Researcher: The target is an ABM domain-containing protein.

Target sequence: MYKIRRVYRSKAGEAANLARLVYEQAKIYRDSGHRGEFTVSYNGYTLPGEQNMVILEWQDDKIMSPMRTGNNRPFEGIEAGLKFRPLIESQHIEFFEMIDPATMGDSCFI

Starting minibinder: NPPFNMSAETIDEYVQVAYDEGKGRPEEEKYAAVKRLEKRMEKAGASDKSIDIALDQLEVLLFPGH

This is the structural model for those sequences.
């Protein structure tokens, strides 16, 4: 099981606006069956940590790129992304394996 | 021989080459760079996991907001 994270850095003062639009795009991809359940979080200016930051996360048992032949995205989701592209200064994607204590730390003998 | 998982460093090297090919080019040439990345990694024996990670990283670089 993987946790996949898209990290967006917004233009100054745009984190809340970007987060809303990222949420709407992720909802389109979930509702079309392209992606599962997700969360969107942001830091504007009122919290410690990196400012102007939006985090989109979801879980998947496989990493499957939408850039693969035959892994189509709904056009509505792509259009939603074009609307918020001007608010983005940078973005990257991160991948994590989710810990399962029952399988990772088990060295038990009876 | 079965496909193998590449290291993150090796994946980054493949992604960087494809990014340099597509950066600043028309959309059709950006998609061509994506396809070349996939084919290069397949020829090298990369696992599907390694290829999908590389394609996701390239997408973020060539198609921001997708």
């Amino acid at each position: 099981m993987y946790k996949i994270r898209r990290v967006y850095r917004s233009k100054a003062g745009e984190a809340a606006n970007l987060a809303r639009l990222v949420y709407e795009q992720a909802k389109i991809y979930r509702d079309s069956g392209h992606r599962g359940e997700f969360t969107v979080s942001y830091n504007g200016y009122t919290l410690p940590g990196e400012q102007n930051m939006v985090i989109l996360e979801w879980q998947d048992d496989k990493i499957m790129s939408p850039m693969r032949t035959g892994n189509n995205r709904p056009f509505e989701g792509i259009e939603a992304g074009l609307k918020f592209r001007p608010l983005i200064e940078s973005q990257h994607i991160e991948f994590f394996e989710m810990i399962d204590p029952a399988t990772m730390g088990d060295s038990c003998f009876i | 021989n079965p496909p193998f998982n590449m290291s993150a460093e090796t994946i980054d090297e493949y992604v960087q080459v494809a990014y340099d090919e597509g950066k600043g080019r028309p959309e059709e040439e950006k998609y061509a760079a994506v396809k070349r990345l996939e084919k290069r990694m397949e020829k090298a024996g990369a696992s599907d996991k390694s290829i999908d990670i590389a394609l996701d990283q390239l997408e973020v670089l060539l198609f921001p907001g997708h």

Modeller: All structures and outcomes here are computed predictions, and none has been confirmed by experiment.

Researcher: Would dropping the binder variant with Asn1Gln and Glu42Tyr mean missing a better design?

Modeller: Yes, it is predicted to bind better, so both mutations enter the parent sequence, our best design so far. The contacts hardly explain why. Loop position 1 stays clear of the target, and Tyr42 in helix 2 loses the glutamate's marginal contact with target Arg68.

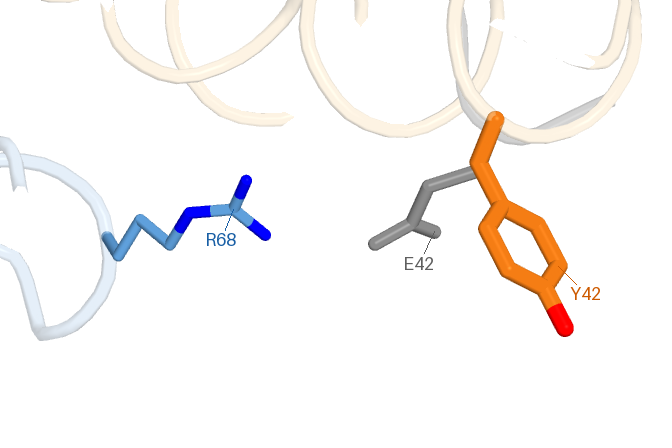
Glu42Tyr beside target Arg68, with the old side chain gray, the new one orange and target residues blue. Each close-up shows one of several predicted models, with close polar atoms joined by dashes; the description keeps to bonds found in a majority of the models.

Researcher: Are Tyr31Leu and Ile51Glu likely to reinforce the interaction?

Modeller: No, they are likely to undermine it badly. In helix 2, leucine loses Tyr31's packing on target Met67 and Asn71 and its hydrogen bond to Asn71. In helix 3, Glu51 gains a salt bridge to target Arg68, but binder Glu38 and Asp48 lose theirs, so the added acid may simply compete with them.

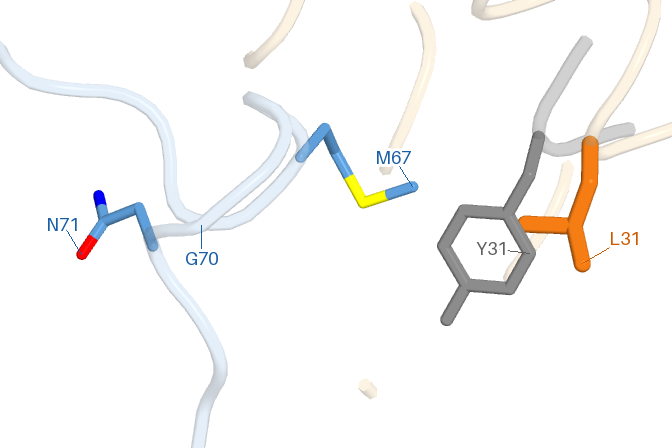
Tyr31Leu with target Met67, Gly70 and Asn71.

Researcher: What is the expected outcome of Asp52Glu?

Modeller: Probably much weaker binding. This helix 3 residue keeps its salt bridge to target Arg68 and its hydrogen bond to the target Ser65 backbone. However, it stops packing on Ser65, and binder Asp48 loses its backbone hydrogen bond with Arg68. The longer side chain may unsettle the fit.

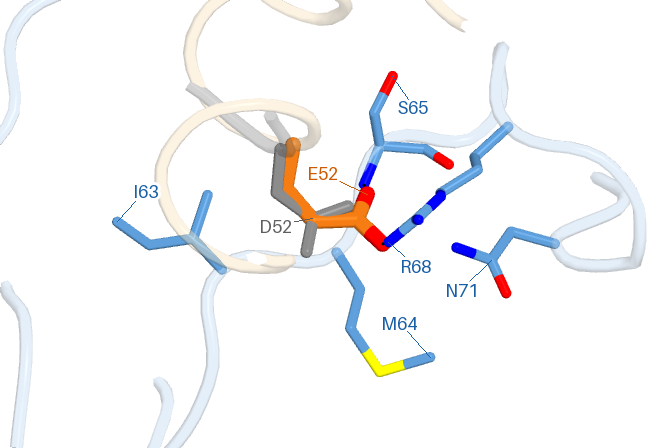
Asp52Glu with target Ile63, Met64, Ser65 and Arg68.

Researcher: Does the variant with Tyr31Gln and Glu38Arg bind more tightly or more loosely than the parent sequence?

Modeller: Far more loosely, in the prediction. Gln31 only grazes target Met67 and loses target Asn71. Arg38, also in helix 2, replaces a salt bridge to target Arg68 with a nearby positive charge that probably repels it. Either could be responsible.

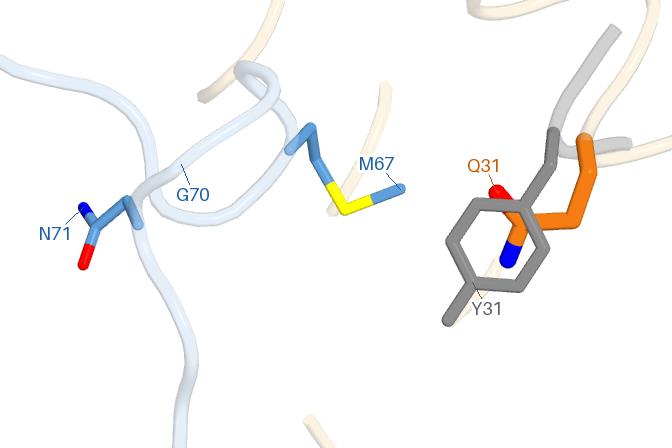
Tyr31Gln with target Met67, Gly70 and Asn71.

Researcher: After Lys49Arg and Ile53Phe, does binding go down?

Modeller: Yes, predicted binding falls sharply, which the added contacts don't explain. Arg49 gains a hydrogen bond to target Tyr2, and Phe53 reaches Tyr2 while still resting on target Ile63 and Phe95. Binder Asp52 stops packing on target Ser65, so perhaps the extra bulk shifts helix 3.

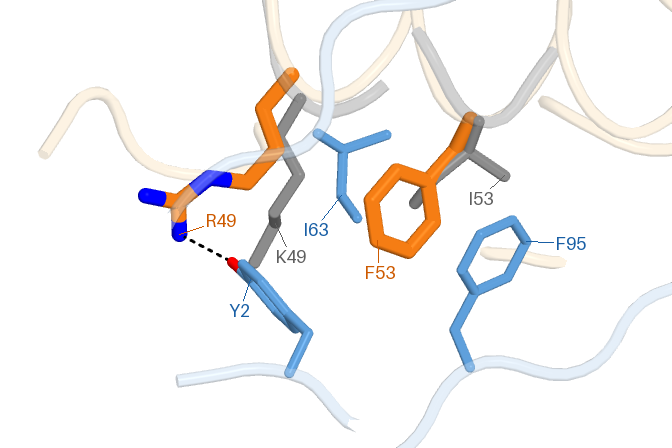
Ile53Phe and Lys49Arg with target Tyr2, Ile63 and Phe95.

Researcher: If I drop Tyr19Leu with Asp56Trp, do I miss a better binder?

Modeller: Yes, binding is predicted to improve, and both join the parent sequence. Position 19 in helix 1 has no lasting target contact either way. In helix 3, Asp56 hydrogen-bonded to target Ser65 and lay against Ile93 and Phe95. Tryptophan keeps the packing, extends it to target Trp58 and Pro66, and hydrogen-bonds to the Met64 backbone instead. A large ring plausibly suits this mostly nonpolar patch, though the two mutations aren't separated.

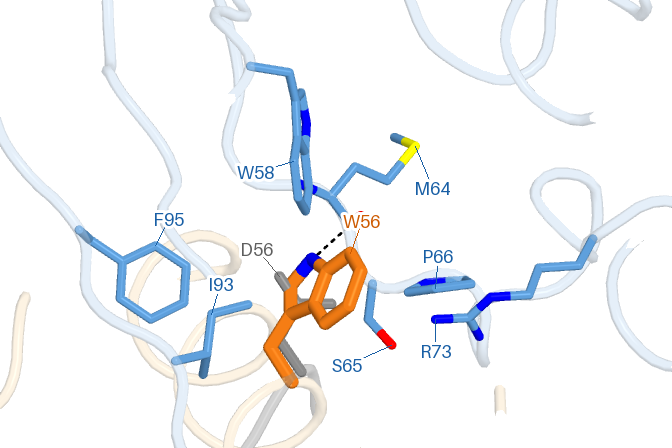
Asp56Trp with target Trp58, Met64, Ser65, Pro66, Ile93 and Phe95.

Researcher: Should Lys49Leu with Pro64Ser strengthen the interaction?

Modeller: No, it is likely weakened. Leu49 trades a faint contact with target Tyr2 for packing on target Ile63. In the binder's tail loop, Ser64 still meets target Arg85 but loses proline's backbone hydrogen bond with target Gln91. Binder His66 also loses backbone bonds with target Tyr29 and Arg73, suggesting a looser tail.

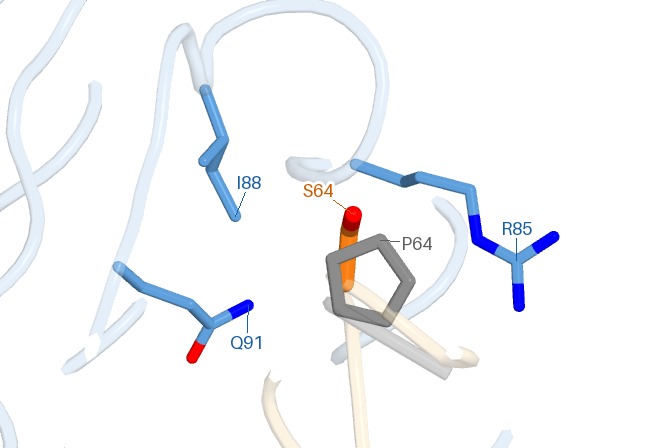
Pro64Ser with target Arg85, Ile88 and Gln91.

Researcher: What should I expect from Glu59Leu and Val60Ala?

Modeller: Probably diminished binding. Both sit in helix 3. Leu59 adds packing on target Pro66 but cannot keep the salt bridge to target Arg73. The smaller Ala60 gains a backbone hydrogen bond with target Gln91 but no longer reaches target Ile93. The losses seem to outweigh the gains.

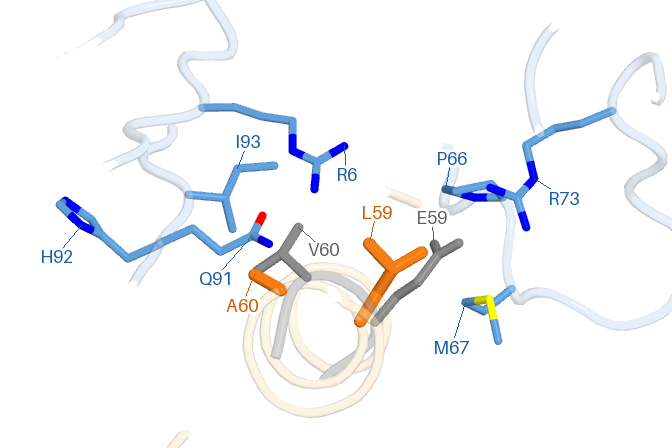
Val60Ala and Glu59Leu with target Pro66, Met67, Arg73, Gln91 and Ile93.

Researcher: With Trp56 now in place, does Asp52Glu bind more tightly or more loosely?

Modeller: More loosely, by the prediction. Glu52 keeps all the aspartate's contacts, but binder Asp48 again loses its backbone hydrogen bond with target Arg68, and binder Ile51 stops packing on that arginine. The extra length appears to cost the neighbours their contacts.

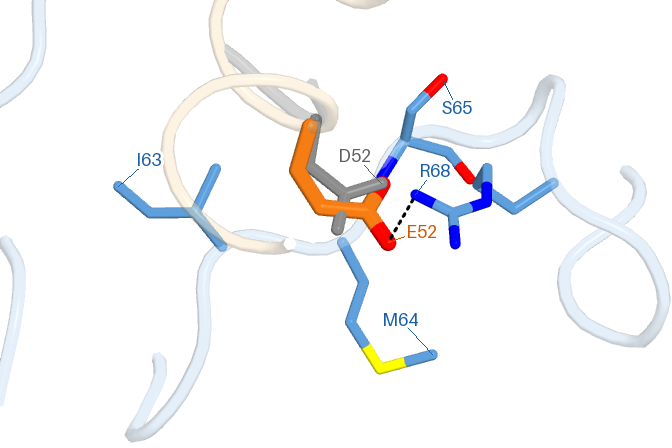
Asp52Glu with target Ile63, Met64, Ser65 and Arg68.

Researcher: Does binding fall with Asp48Asn and Ile53Lys?

Modeller: Yes, it is predicted to fall steeply. Neutral Asn48, in helix 3, hydrogen-bonds to target Arg68 but forfeits the salt bridge. Lys53 still lies on target Ile63 and Phe95, bringing a charge to a nonpolar surface. Both are plausible costs.

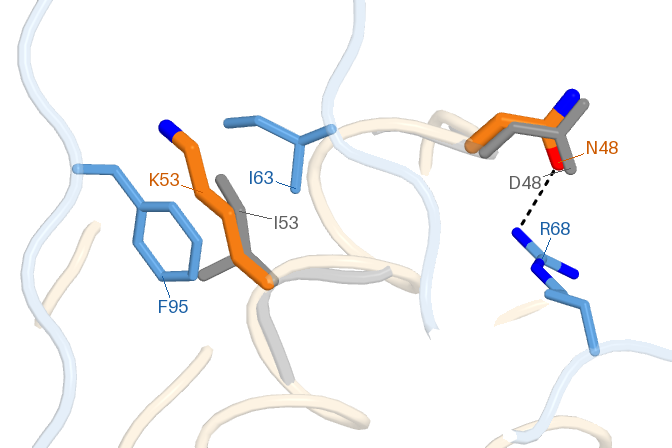
Ile53Lys and Asp48Asn with target Ile63, Arg68 and Phe95.

Researcher: Would leaving out Asp48Phe with Leu55Gly cost me a better binder?

Modeller: No, predicted binding declines. Phe48 only brushes target Arg68, losing both the salt bridge and the backbone hydrogen bond. Gly55 gives up leucine's packing on target Ser65 and Arg68, and glycine also tends to destabilize a helix like this one.

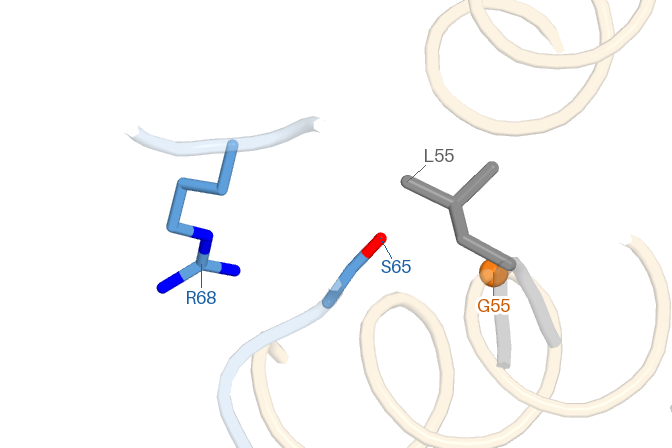
Leu55Gly with target Ser65 and Arg68.

Researcher: Is Trp56Val likely to reinforce the interface?

Modeller: No, it is likely to weaken it greatly. Valine still touches target Ser65, Ile93 and Phe95, but loses Trp58, Pro66 and the hydrogen bond to the Met64 backbone. As a single mutation, it shows that tryptophan matters here in the model, presumably for its reach and its ring NH.

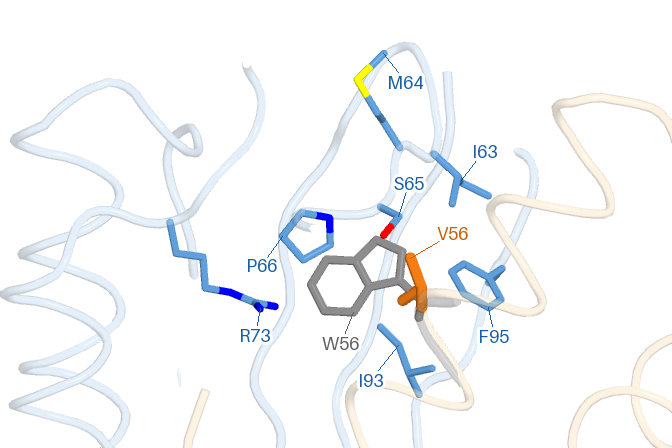
Trp56Val with target Met64, Ser65, Pro66, Ile93 and Phe95.

Researcher: What is the likely result of Asp52Glu with Phe63Tyr?

Modeller: Probably weaker binding. Tyr63, in the tail loop, rests on target Met67 as phenylalanine did. Glu52 keeps its own contacts, while binder Asp48 and Ile51 lose the same contacts with target Arg68 as before. That points toward Glu52 without clearing Tyr63.

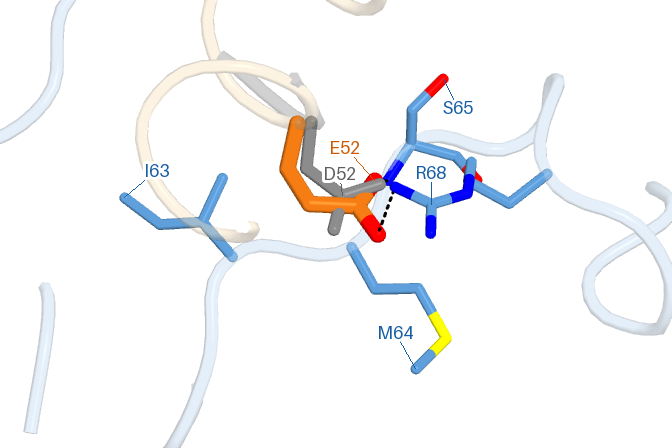
Asp52Glu with target Ile63, Met64, Ser65 and Arg68.

Researcher: Is binding tighter or looser with Asp52Leu and Leu55Ile?

Modeller: Much looser, as modelled. Leu52 keeps only target Ile63, losing the salt bridge to Arg68 and the hydrogen bond to the Ser65 backbone. Ile55 also loses target Ser65, and binder Asp48 loses its bonds with Arg68. Nonpolar packing seems a poor substitute for this polar network.

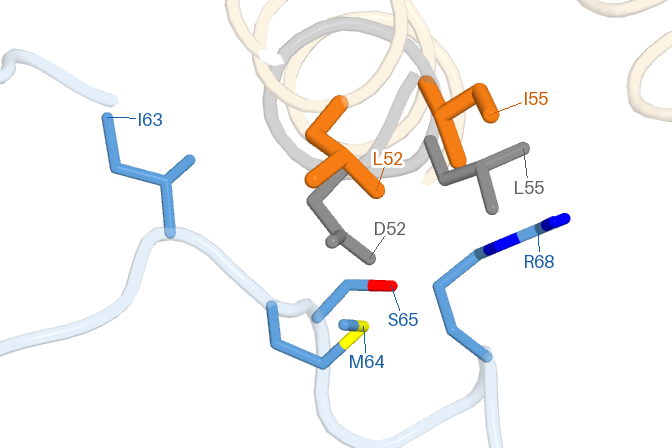
Asp52Leu and Leu55Ile with target Ile63, Met64, Ser65 and Arg68.

Researcher: Do Glu59Leu and Phe63Tyr lower binding?

Modeller: Yes, they are expected to. Leu59 again exchanges the salt bridge to target Arg73 for packing on target Pro66, and Tyr63 now scarcely meets target Met67. Both Leu59 variants fall behind, which suggests the acid helps, though neither isolates it.

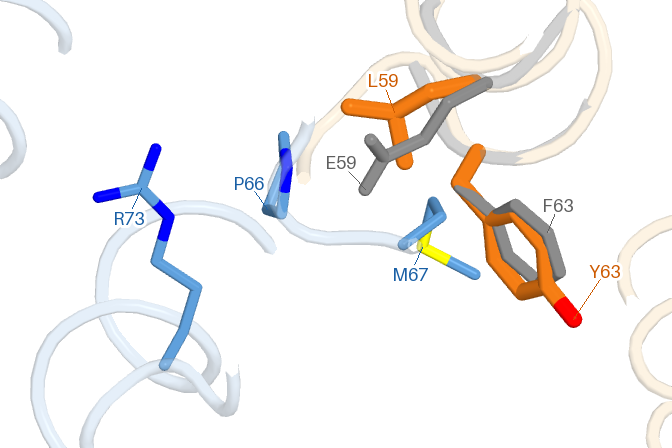
Glu59Leu and Phe63Tyr with target Pro66, Met67 and Arg73.

Researcher: If I set aside Gly65Asp with His66Asp, am I missing a better binder?

Modeller: No, predicted binding is far worse. At the tail's tip, Asp65 loses glycine's backbone hydrogen bond with target Gln25. Asp66 loses histidine's backbone bonds with target Gln25, Tyr29 and Arg73, and only skims Arg85. Despite the nearby arginines, the adjacent acids appear to dislodge the tail.

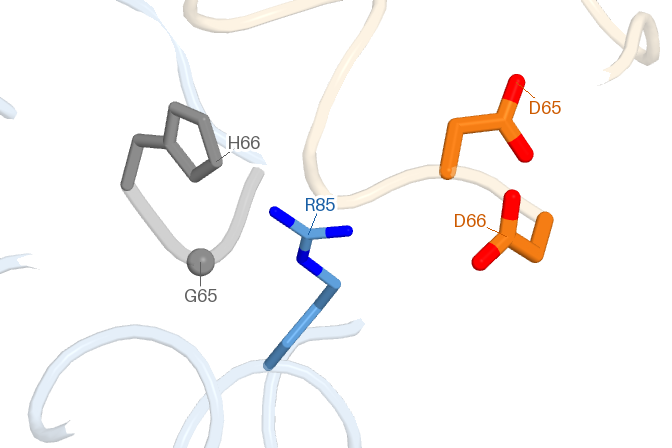
His66Asp and Gly65Asp near target Arg85, with the old binder laid onto the new pose.

Researcher: Is Gly65Gln likely to strengthen the interaction?

Modeller: Yes, it is likely reinforced, and Gln65 joins the parent sequence. It keeps the backbone hydrogen bond with target Gln25 and adds packing on Gly81, Leu82 and Arg85 in a target helix. Binder His66 also gains a backbone bond with target Arg6. A long, neutral side chain seems to fill space that glycine left empty.

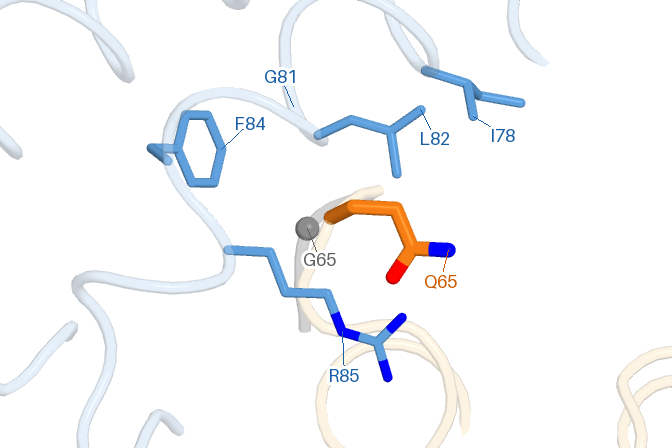
Gly65Gln with target Gly81, Leu82 and Arg85.

Researcher: What do you expect from Pro64Ser alone?

Modeller: Probably much weaker binding. Ser64 touches target Gln91 but loses the backbone hydrogen bond with it and the packing on target Arg85. Binder Gln65 loses its bond with target Gln25 too. Proline's rigid ring may hold the tail in the shape these contacts need.

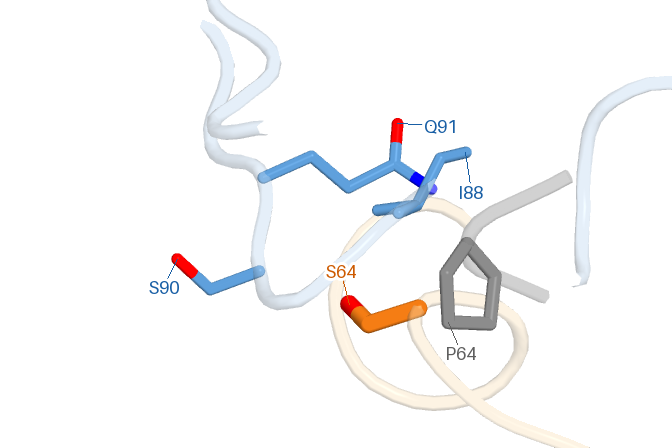
Pro64Ser with target Ile88, Ser90 and Gln91, with the old binder laid onto the new pose.

Researcher: Which design comes out best overall?

Modeller: The one carrying Asn1Gln, Tyr19Leu, Glu42Tyr, Asp56Trp and Gly65Gln. It is predicted to bind far better than the start, with a confidently modelled interface.

Final sequence: QPPFNMSAETIDEYVQVALDEGKGRPEEEKYAAVKRLEKRMYKAGASDKSIDIALWQLEVLLFPQH

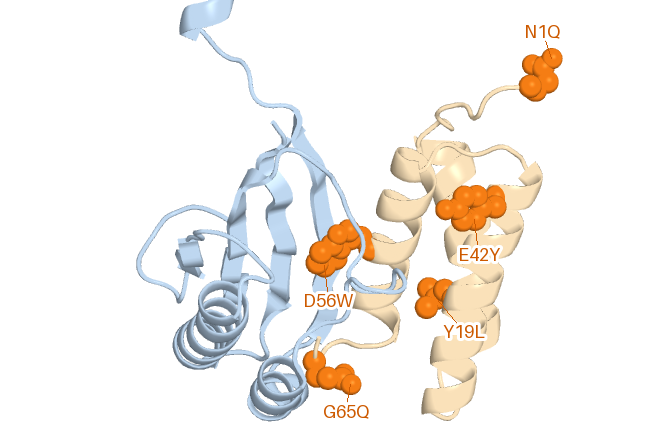
The final complex, with the target pale blue, the binder pale orange and side chains that differ from the start as orange spheres.

Researcher: So what does this target want from a binder?

Modeller: The predictions favor acids at binder positions 38, 48 and 52 around target Arg68, with the short aspartate at 52, and glutamate at 59 facing target Arg73. They favor tryptophan at 56 on the patch formed by target Trp58, Pro66, Ile93 and Phe95, with nonpolar Ile51, Ile53, Leu55 and Val60 along the same binder helix. Binder Tyr31 and Phe63 cover target Met67. In the tail, they favor rigid Pro64, Gln65 against the target helix, and His66 with its backbone bonds.

They disfavor lengthening residue 52, shrinking 56 and swapping Pro64 for serine. Less certainly, since those mutations came in pairs, they argue against removing acids near target Arg68 and Arg73, adding a positive charge beside Arg68, replacing binder Tyr31, putting bulk or charge at 53, and ending the tail in acids.